Sequence changes in a nanobody directed at an MIP18 family-like protein

The target was an MIP18 family-like domain-containing protein from Acidimicrobiaceae.

Target sequence: MVEETAKKEILDLAWSALRGVIDPELALDIVALGLIYRMEFVEDRLECDMTLTTLGCPVSESMPIQVQEVLERCCSTEVEVKLVWSPPWGVEMIDPVSAKALGLRR

Starting nanobody (VHH), numbered sequentially along the chain: QVQLQESGGGLVQAGGSLRLSCAASGNTFGINLMGWYRQAPGKERELVASILGSFLPDYADSVKGRFTISRDNAKNTVYLQMNSLKPEDTAVYYCAAGNTRDLYYRDDGDGPYQYWGQGTQVTVSS

The two are predicted to dock like this:
Amino acid sequence: MVEETAKKEILDLAWSALRGVIDPELALDIVALGLIYRMEFVEDRLECDMTLTTLGCPVSESMPIQVQEVLERCCSTEVEVKLVWSPPWGVEMIDPVSAKALGLRR
Amino acid sequence: QVQLQESGGGLVQAGGSLRLSCAASGNTFGINLMGWYRQAPGKERELVASILGSFLPDYADSVKGRFTISRDNAKNTVYLQMNSLKPEDTAVYYCAAGNTRDLYYRDDGDGPYQYWGQGTQVTVSS
């Protein structure tokens, strides 16, 4: 059983831990890239919906597995990671600070 | 340690096309962002198009639908296909390259681009 105060602390740890997961081609963390669409507790399970930047990239199938492992290790709680495709990811999902650093307009 | 060589500029009539090339040489490992800037006389340099990795292009609104950026990773070369050219596209075009691991901005407004070419003139006559 996970108490509400602990859930808030675990969510903070989870977001921080995912900053260590780097897209290997773009060399940006998946949080900065906007690849995490949802992260919340449903009862005592941490649920994470994520997407990918590239359709058909061979290494993209390993990214959800890596996210699952990182969250399980950092948070010591039940974790469910789902790969989702809606809405489709685009460069507009990149964190505003990172987008400005890249020179992206929008 | 990276050298950028632009080519493909020139004079073209309005409505015409040009294809710019930029070859990167030297220590190119880690270069995952390439782009094209332009500077017209009396104007500030502006980003025209960029490509992150090999497949994530971005464009200035003024060139969307007319310009296409692409990259040949095997050759470390980036291209800018410029179609439906207008006199307003007249400028010196600069190739730029960078490493997103160095996202921290410099105070000079160059963005994440560490390396720059010498520029190639594009002139569009009416």

All structures and shifts in binding described here were computed, not measured.

1. The first mutant, p.Leu33Thr/p.Ser54Arg/p.Phe55Trp, altered one residue in the binder's CDR1 loop and two in CDR2. The starting design, which served as the initial baseline, could not be placed reliably on the target, so the old residues had no assignable contacts. Grafting these changes onto it loosened its predicted grip. The mutant was equally without a dependable placement, leaving the loss unexplained.

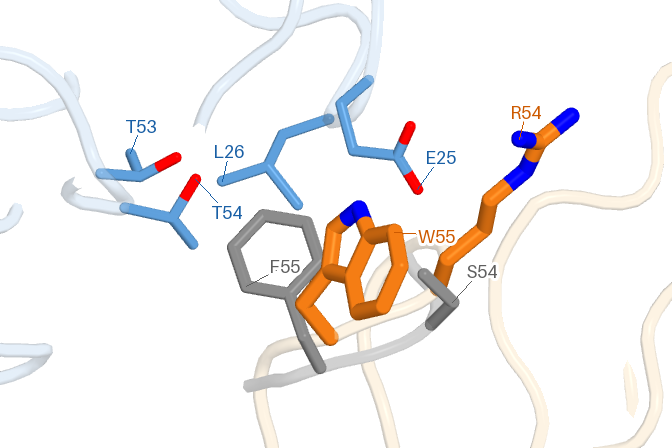
Close-up of p.Phe55Trp and p.Ser54Arg, with old side chains in gray, new ones in orange, and target Glu25, Leu26, Thr53 and Thr54 in blue. Throughout, dashed lines are the polar contacts of just the one model drawn; the text counts only contacts that most of the models share.

2. The change p.Asn32Ile replaced a CDR1 amide, whose partners were likewise undefined, with a branched hydrocarbon. It amounted to a loss for predicted binding, and the starting design remained the baseline. No trustworthy binding geometry emerged, so a need for hydrogen bonding at this position could only be conjectured.

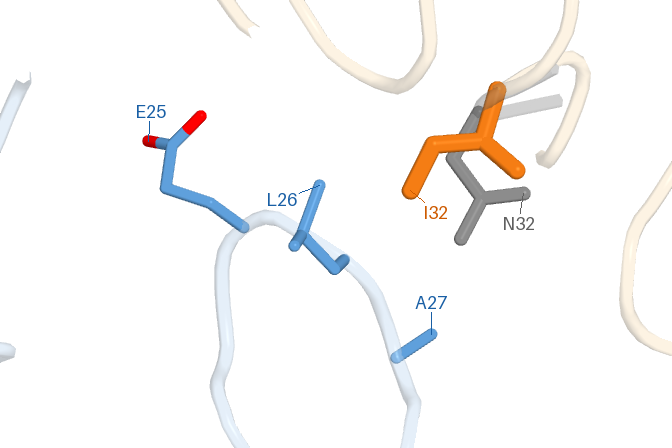
The p.Asn32Ile change beside target Glu25, Leu26 and Ala27.

3. In p.Pro57Thr, threonine replaced a CDR2 proline with no established contacts. Once the binder acquired this change, the complex was predicted to be more stable, and the mutant became the baseline. The nanobody now adopted a well-defined position, although Thr57 itself made no consistent contact. Removing the proline ring may have freed the backbone to present neighbouring residues to the target.

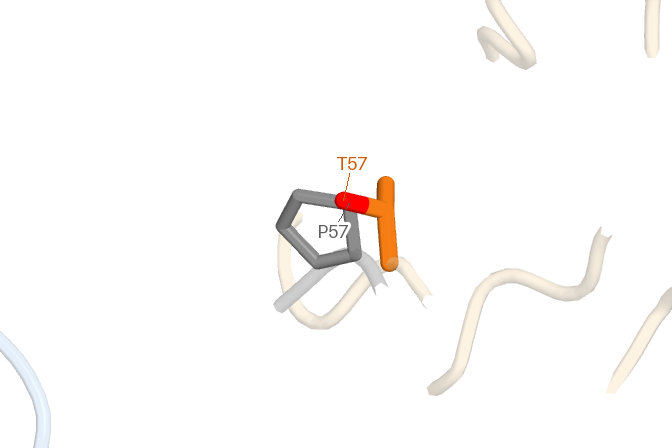
The p.Pro57Thr change, with no target residue near enough to draw.

4. The mutant p.Leu56Ile/p.Thr100Ile altered CDR2 Leu56, which lay against target Leu26, Trp89 and Val91, and CDR3 Thr100, which hydrogen-bonded to the backbone of target Leu26 and touched target Leu102. The predicted outcome was a large loss of affinity. The binder no longer had a reliable placement. Isoleucine lacks threonine's hydroxyl and branches nearer the backbone than leucine, so a lost bond, a poorer hydrophobic fit or both could have been responsible.

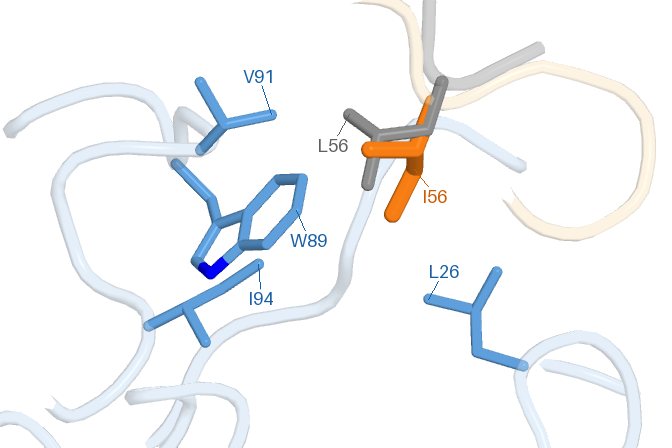
The p.Leu56Ile change among target Leu26, Trp89, Val91 and Ile94.

5. In p.Leu33Tyr/p.Leu103Asp, the CDR1 leucine had grazed target Leu102, while the CDR3 leucine had rested on the helical target residues Ala101 and Leu102. Predicted binding by this mutant trailed far behind that of the baseline. Its orientation became uncertain. A carboxylate is costly to bury against a nonpolar surface, although crowding by the tyrosine could also have contributed.

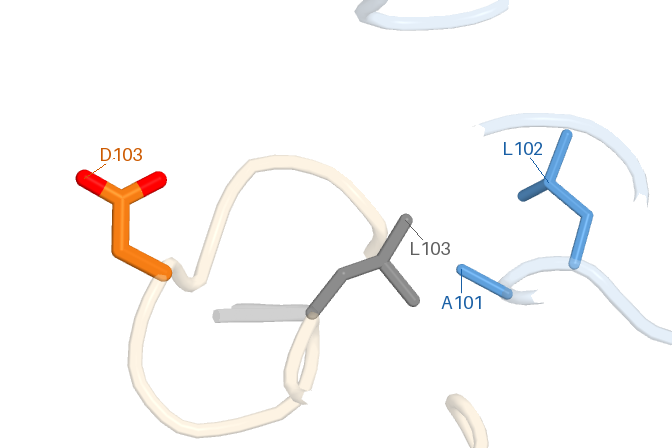
The p.Leu103Asp change near target Ala101 and Leu102, with the mutant superimposed on the earlier design's pose.

6. The mutant p.Ser54Lys/p.Phe55Lys put two lysines in CDR2. Binder Ser54 had hydrogen-bonded to target Glu25 through both backbone and side chain, and Phe55 had lain against target Glu25, Leu26, Thr53 and Thr54. In short, the prediction was much worse. No credible docking remained, suggesting that positive charge near the glutamate could not make up for a small hydrogen-bonding group and an aromatic ring.

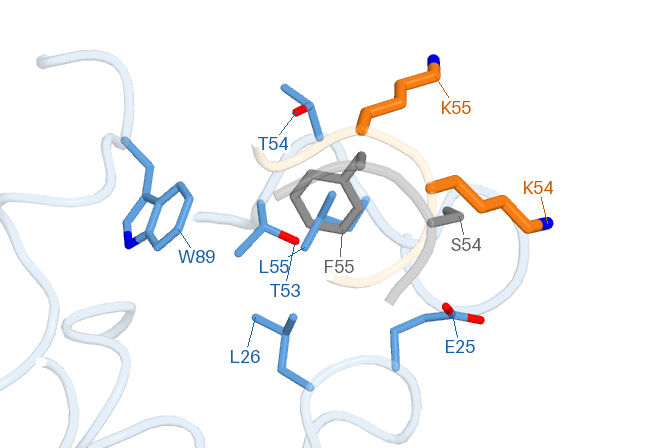
The p.Phe55Lys and p.Ser54Lys changes with target Glu25, Leu26, Thr53, Thr54, Leu55 and Trp89.

7. The combination p.Leu33Ala/p.Pro112Gly/p.Gln114Glu spanned CDR1 and CDR3. Binder Leu33 had brushed target Leu102, Pro112 had packed against the same residue, and Gln114 had no regular partner. Introducing these changes into the baseline greatly weakened its modelled hold on the target. New contacts could not be assigned. Trimming two side chains around one target leucine plausibly removed hydrophobic cover, though the added flexibility and charge could not be excluded.

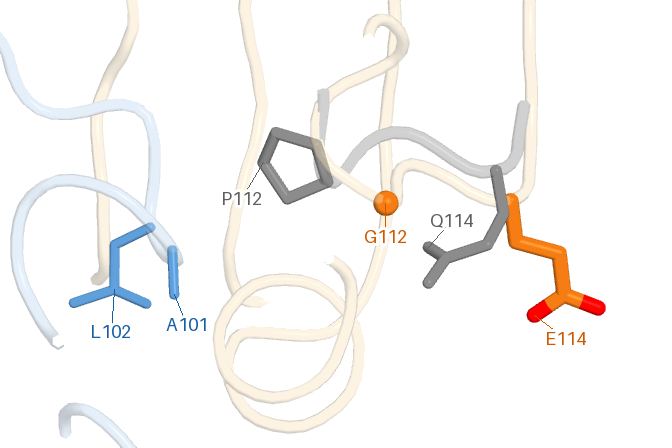
The p.Pro112Gly and p.Gln114Glu changes with target Ala101 and Leu102.

8. In the CDR2 mutant p.Gly53Lys/p.Phe55Ser, the glycine had lightly touched target Glu25 and Leu26, and the phenylalanine had covered those residues along with target Thr53 and Thr54. The pair represented a heavy loss for predicted binding. The complex was again poorly defined. Lysine may have been too large for the space at the glycine, or serine too small to replace the ring.

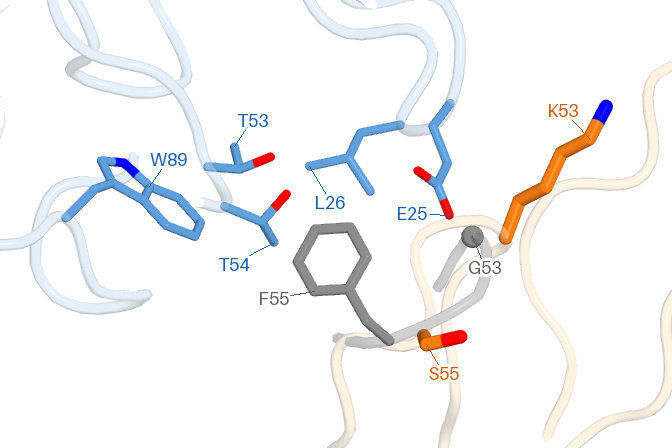
The p.Phe55Ser and p.Gly53Lys changes, overlaid on the earlier design's pose, with target Glu25, Leu26, Thr53, Thr54 and Trp89.

9. The mutant p.Phe55Trp/p.Gly109Gln/p.Pro112Ala enlarged the same CDR2 ring and altered two CDR3 residues: Gly109, which had no lasting contact, and Pro112, which lay on target Leu102. With these changes the complex was expected to be far more stable, and all three were carried forward. Trp55 hydrogen-bonded to target Glu25 and packed against target Leu26, Thr53, Thr54 and Trp89, while Ala112 formed a backbone-to-backbone hydrogen bond with target Ala101. Gln109 remained unengaged. Elsewhere, binder Leu33, Leu47 and Thr100 gained packing on target Leu102, Gly103 and Leu28, respectively, whereas binder Thr100 and Leu103 left target Leu102, and Asp58 left target Arg105. Both the indole and the alanine backbone offer an NH group that their predecessors lacked, a likely source of the gain, but no change was tested alone.

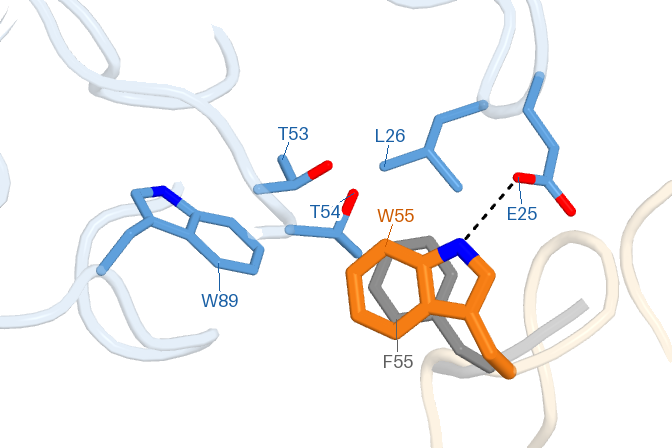
The p.Phe55Trp change against target Glu25, Leu26, Thr53, Thr54 and Trp89.

10. The mutant p.Trp55Tyr/p.Tyr105Asp replaced that tryptophan, with its bond to target Glu25 and reach to target Trp89, and a CDR3 tyrosine lacking steady contacts. Its computed binding surpassed that of the baseline, which it replaced. Tyr55 lay against target Glu25, Leu26, Thr53 and Thr54 and hydrogen-bonded to Thr53, while binder Asp105 found no partner. Binder Leu56 gained packing on target Leu26, and Leu52 lost contact with target Leu102. The phenol probably suited this partly polar surface, although the aspartate may have acted indirectly.

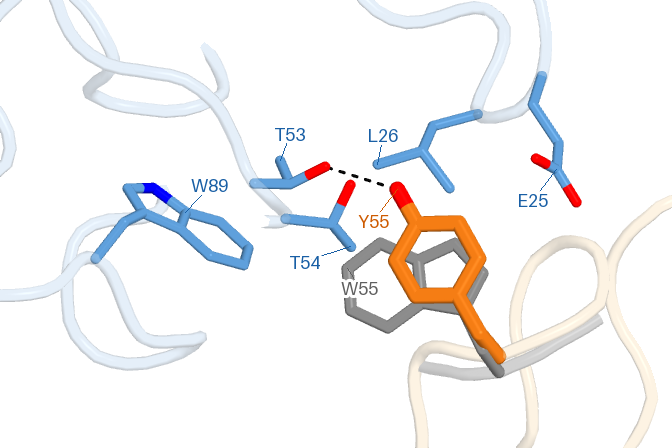
The p.Trp55Tyr change with target Glu25, Leu26, Thr53, Thr54 and Trp89.

11. Three side chains grew in p.Ser54Met/p.Leu56Trp/p.Asp108Tyr. In CDR2, Ser54 had bonded to target Glu25 and Leu56 had nestled against target Leu26, Trp89 and Val91; CDR3 Asp108 had no persistent contact. The prediction was a steep fall in affinity. Met54 only skimmed target Glu25, Trp56 met target Thr53, Trp89 and Val91, and Tyr108 reached target Val97. Binder Tyr55 lost its packing on target Glu25 and Leu26 and its bond to Thr53, perhaps displaced by bulkier neighbours. Additional contacts, including a salt bridge from binder Asp61 to target Arg105, apparently did not compensate.

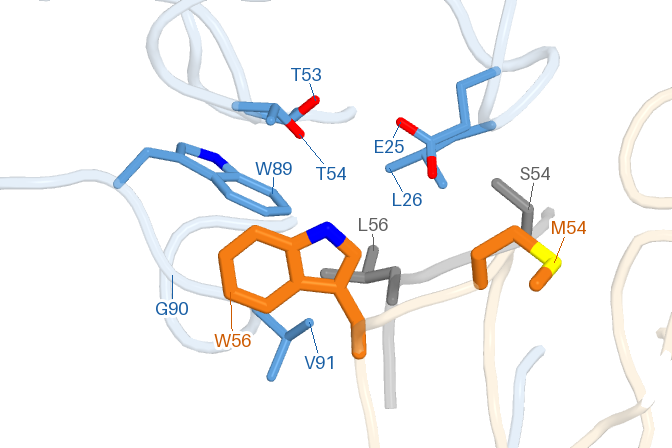
The p.Leu56Trp and p.Ser54Met changes amid target residues including Glu25, Leu26, Thr53, Trp89 and Val91.

12. In p.Tyr55Lys/p.Arg101Met, the CDR2 tyrosine had bridged the target loops bearing Glu25 and Thr53, and the CDR3 arginine had leaned on target Ala27. Put briefly, modelled binding was far worse. Met101 preserved the contact with target Ala27, but Lys55 kept only a glancing touch on target Glu25. This pointed to the missing ring as the likelier cause, consistent with the earlier lysine and serine mutants at position 55.

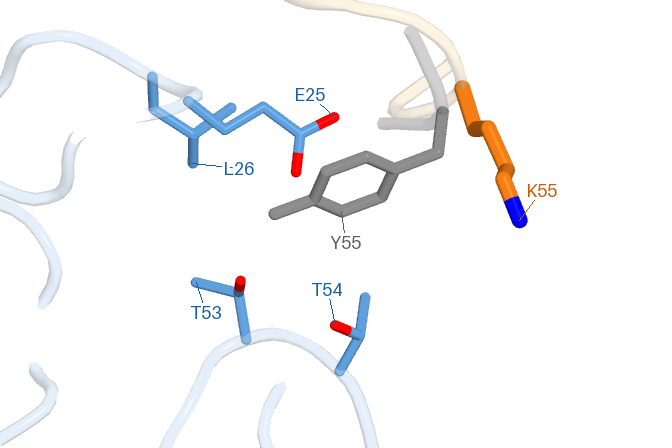
The p.Tyr55Lys change beside target Glu25, Leu26, Thr53 and Thr54.

13. The single change p.Asp107Tyr affected a CDR3 residue with no stable target contact. Adding it to the baseline loosened the predicted grip. Tyr107 did not engage the target either, but binder Tyr104 lost its packing on target Leu28 and its bond to the backbone of target Asp29, while binder Leu103 gained contact with target Ser98. The aspartate may therefore have supported a loop shape that positioned Tyr104.

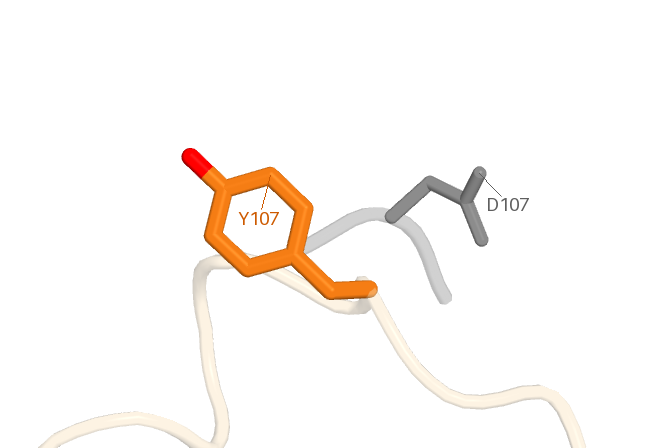
The p.Asp107Tyr change, with the old binder superimposed on the new pose and no target residue within drawing range.

14. The change p.Tyr113Met removed a CDR3 ring that made only marginal contact with target Leu102. It proved a major loss for computed binding. Met113 had no steady partner, and binder Leu33 lost its packing on target Leu102 as binder Leu52 gained it. The tyrosine may have braced the surrounding binder residues, since its direct contact seemed too slight to explain the effect.

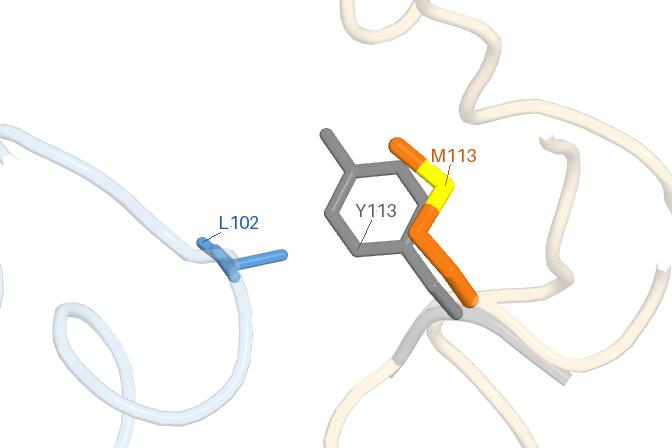
The p.Tyr113Met change near target Leu102.

15. The mutant p.Tyr55His/p.Tyr104His/p.Ala112Thr altered three contact residues. CDR2 Tyr55 had spanned the target's Glu25 and Thr53 loops; in CDR3, Tyr104 had packed on target Leu28 and bonded to Asp29, and Ala112 had bonded to target Ala101 and touched Leu102. The resulting complex was predicted to be much less stable. His55 made only a hydrogen bond to target Glu25, His104 disengaged, and Thr112 still contacted target Ala101 and Leu102. The smaller, more polar histidines probably could not reproduce the tyrosines' reach and packing.

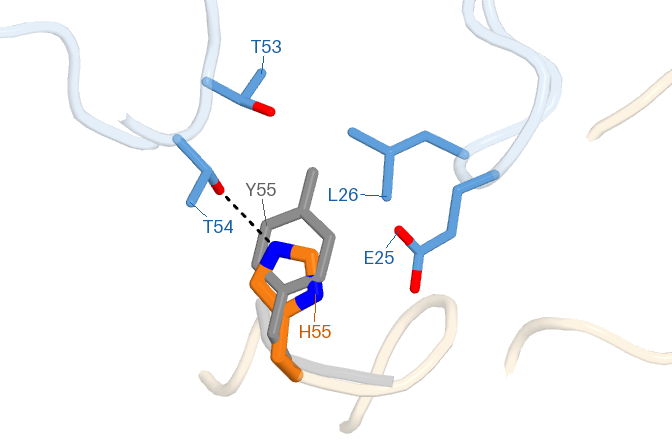
The p.Tyr55His change with target Glu25, Leu26, Thr53 and Thr54.

16. In p.Ser50Arg/p.Asp108Thr, the CDR2 serine had just reached target Leu104, and the CDR3 aspartate had no regular partner. The computed outcome was a loss of affinity. Yet Arg50 packed against target Leu104, Thr108 brushed target Ala101, and binder Tyr113 gained a bond to the backbone of target Leu102. These contacts did not explain the loss, although placing a charge against a leucine may have carried a desolvation cost.

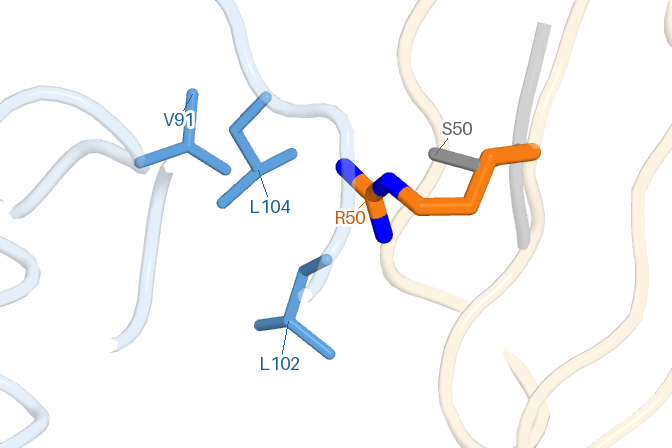
The p.Ser50Arg change near target Val91, Leu102 and Leu104.

17. The CDR3 mutant p.Gly111Leu/p.Tyr113Pro replaced residues in light contact with target Ala101 and Leu102, respectively. Its predicted binding fell well short of the baseline's. Leu111 packed on target Ala101 and formed a backbone hydrogen bond with it, and binder Thr100 reached target Leu102, but Pro113 made no lasting contact. Binder Leu47, Leu103 and Ala112 lost their packing on target Gly103, Ala101 and Leu102, respectively. Removal of Tyr113, already costly alone, was a plausible cause.

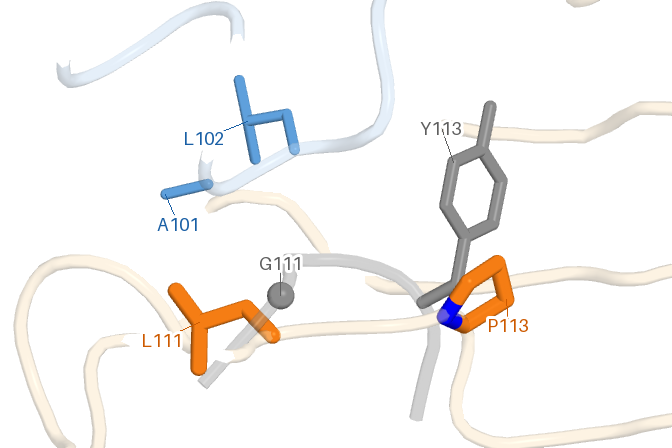
The p.Gly111Leu and p.Tyr113Pro changes beside target Ala101 and Leu102.

18. In p.Asp58Asn/p.Gly111Asp, the CDR2 aspartate had rested on target Leu104, and the CDR3 glycine had grazed target Ala101. In a word, the prediction was better, and both changes were kept. Asn58 and Asp111 made the same contacts as their predecessors, so the gain had no evident structural source. A neutral amide may have been easier to accommodate against leucine than a carboxylate.

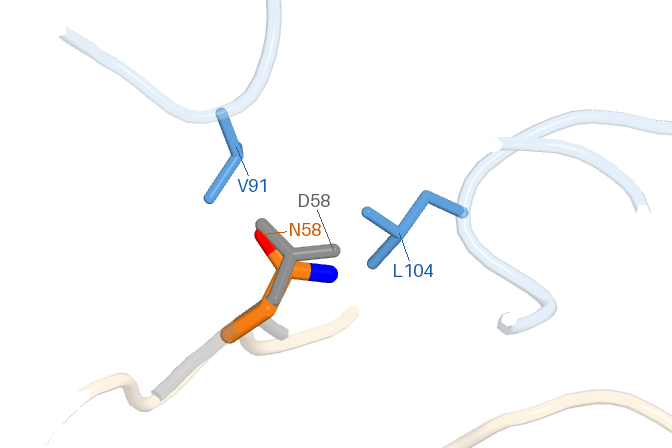
The p.Asp58Asn change with target Val91 and Leu104.

The best design overall was mutant 18, which carried p.Phe55Tyr/p.Pro57Thr/p.Asp58Asn/p.Tyr105Asp/p.Gly109Gln/p.Gly111Asp/p.Pro112Ala relative to the start. It had a confidently modelled interface and far better predicted binding than the starting nanobody.

Final sequence: QVQLQESGGGLVQAGGSLRLSCAASGNTFGINLMGWYRQAPGKERELVASILGSYLTNYADSVKGRFTISRDNAKNTVYLQMNSLKPEDTAVYYCAAGNTRDLYDRDDQDDAYQYWGQGTQVTVSS

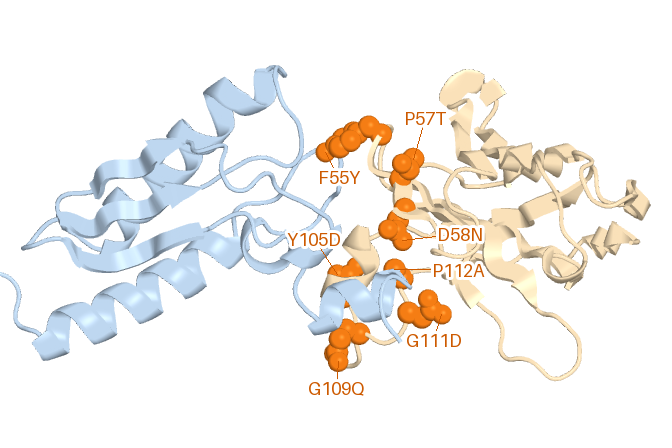
The whole final complex, with the target in pale blue, the binder in pale orange and side chains differing from the start as orange spheres.

Taken together, the predictions favored a binder that gripped the target loop from Glu25 to Asp29 with hydrogen bonds flanked by nonpolar packing. Small polar binder residues supplied much of the bonding: Ser54 to target Glu25, and Asn32 and Thr100 to the loop's backbone. Binder position 55 called for a sizeable aromatic ring, with tyrosine in the best design, while Tyr104 held target Leu28 and Asp29. Binder Leu56 suited the hydrophobic patch of target Leu26, Trp89 and Val91. Around target Ala101 and Leu102, the models favored binder leucines at 33 and 103, alanine with its free backbone NH at 112, and a supporting tyrosine at 113. Away from direct contact, they preferred threonine to proline at binder position 57 and aspartate to tyrosine at 107.

The features to avoid, inferred mostly from combined changes, were long side chains at binder positions 53 and 54, lysine, serine or histidine at 55, altered bulk or branching at 56, charge at 50 or 103, and loss of the tyrosines at 104 and 113. Extra peripheral contacts did not rescue predicted binding when the central ones were disturbed.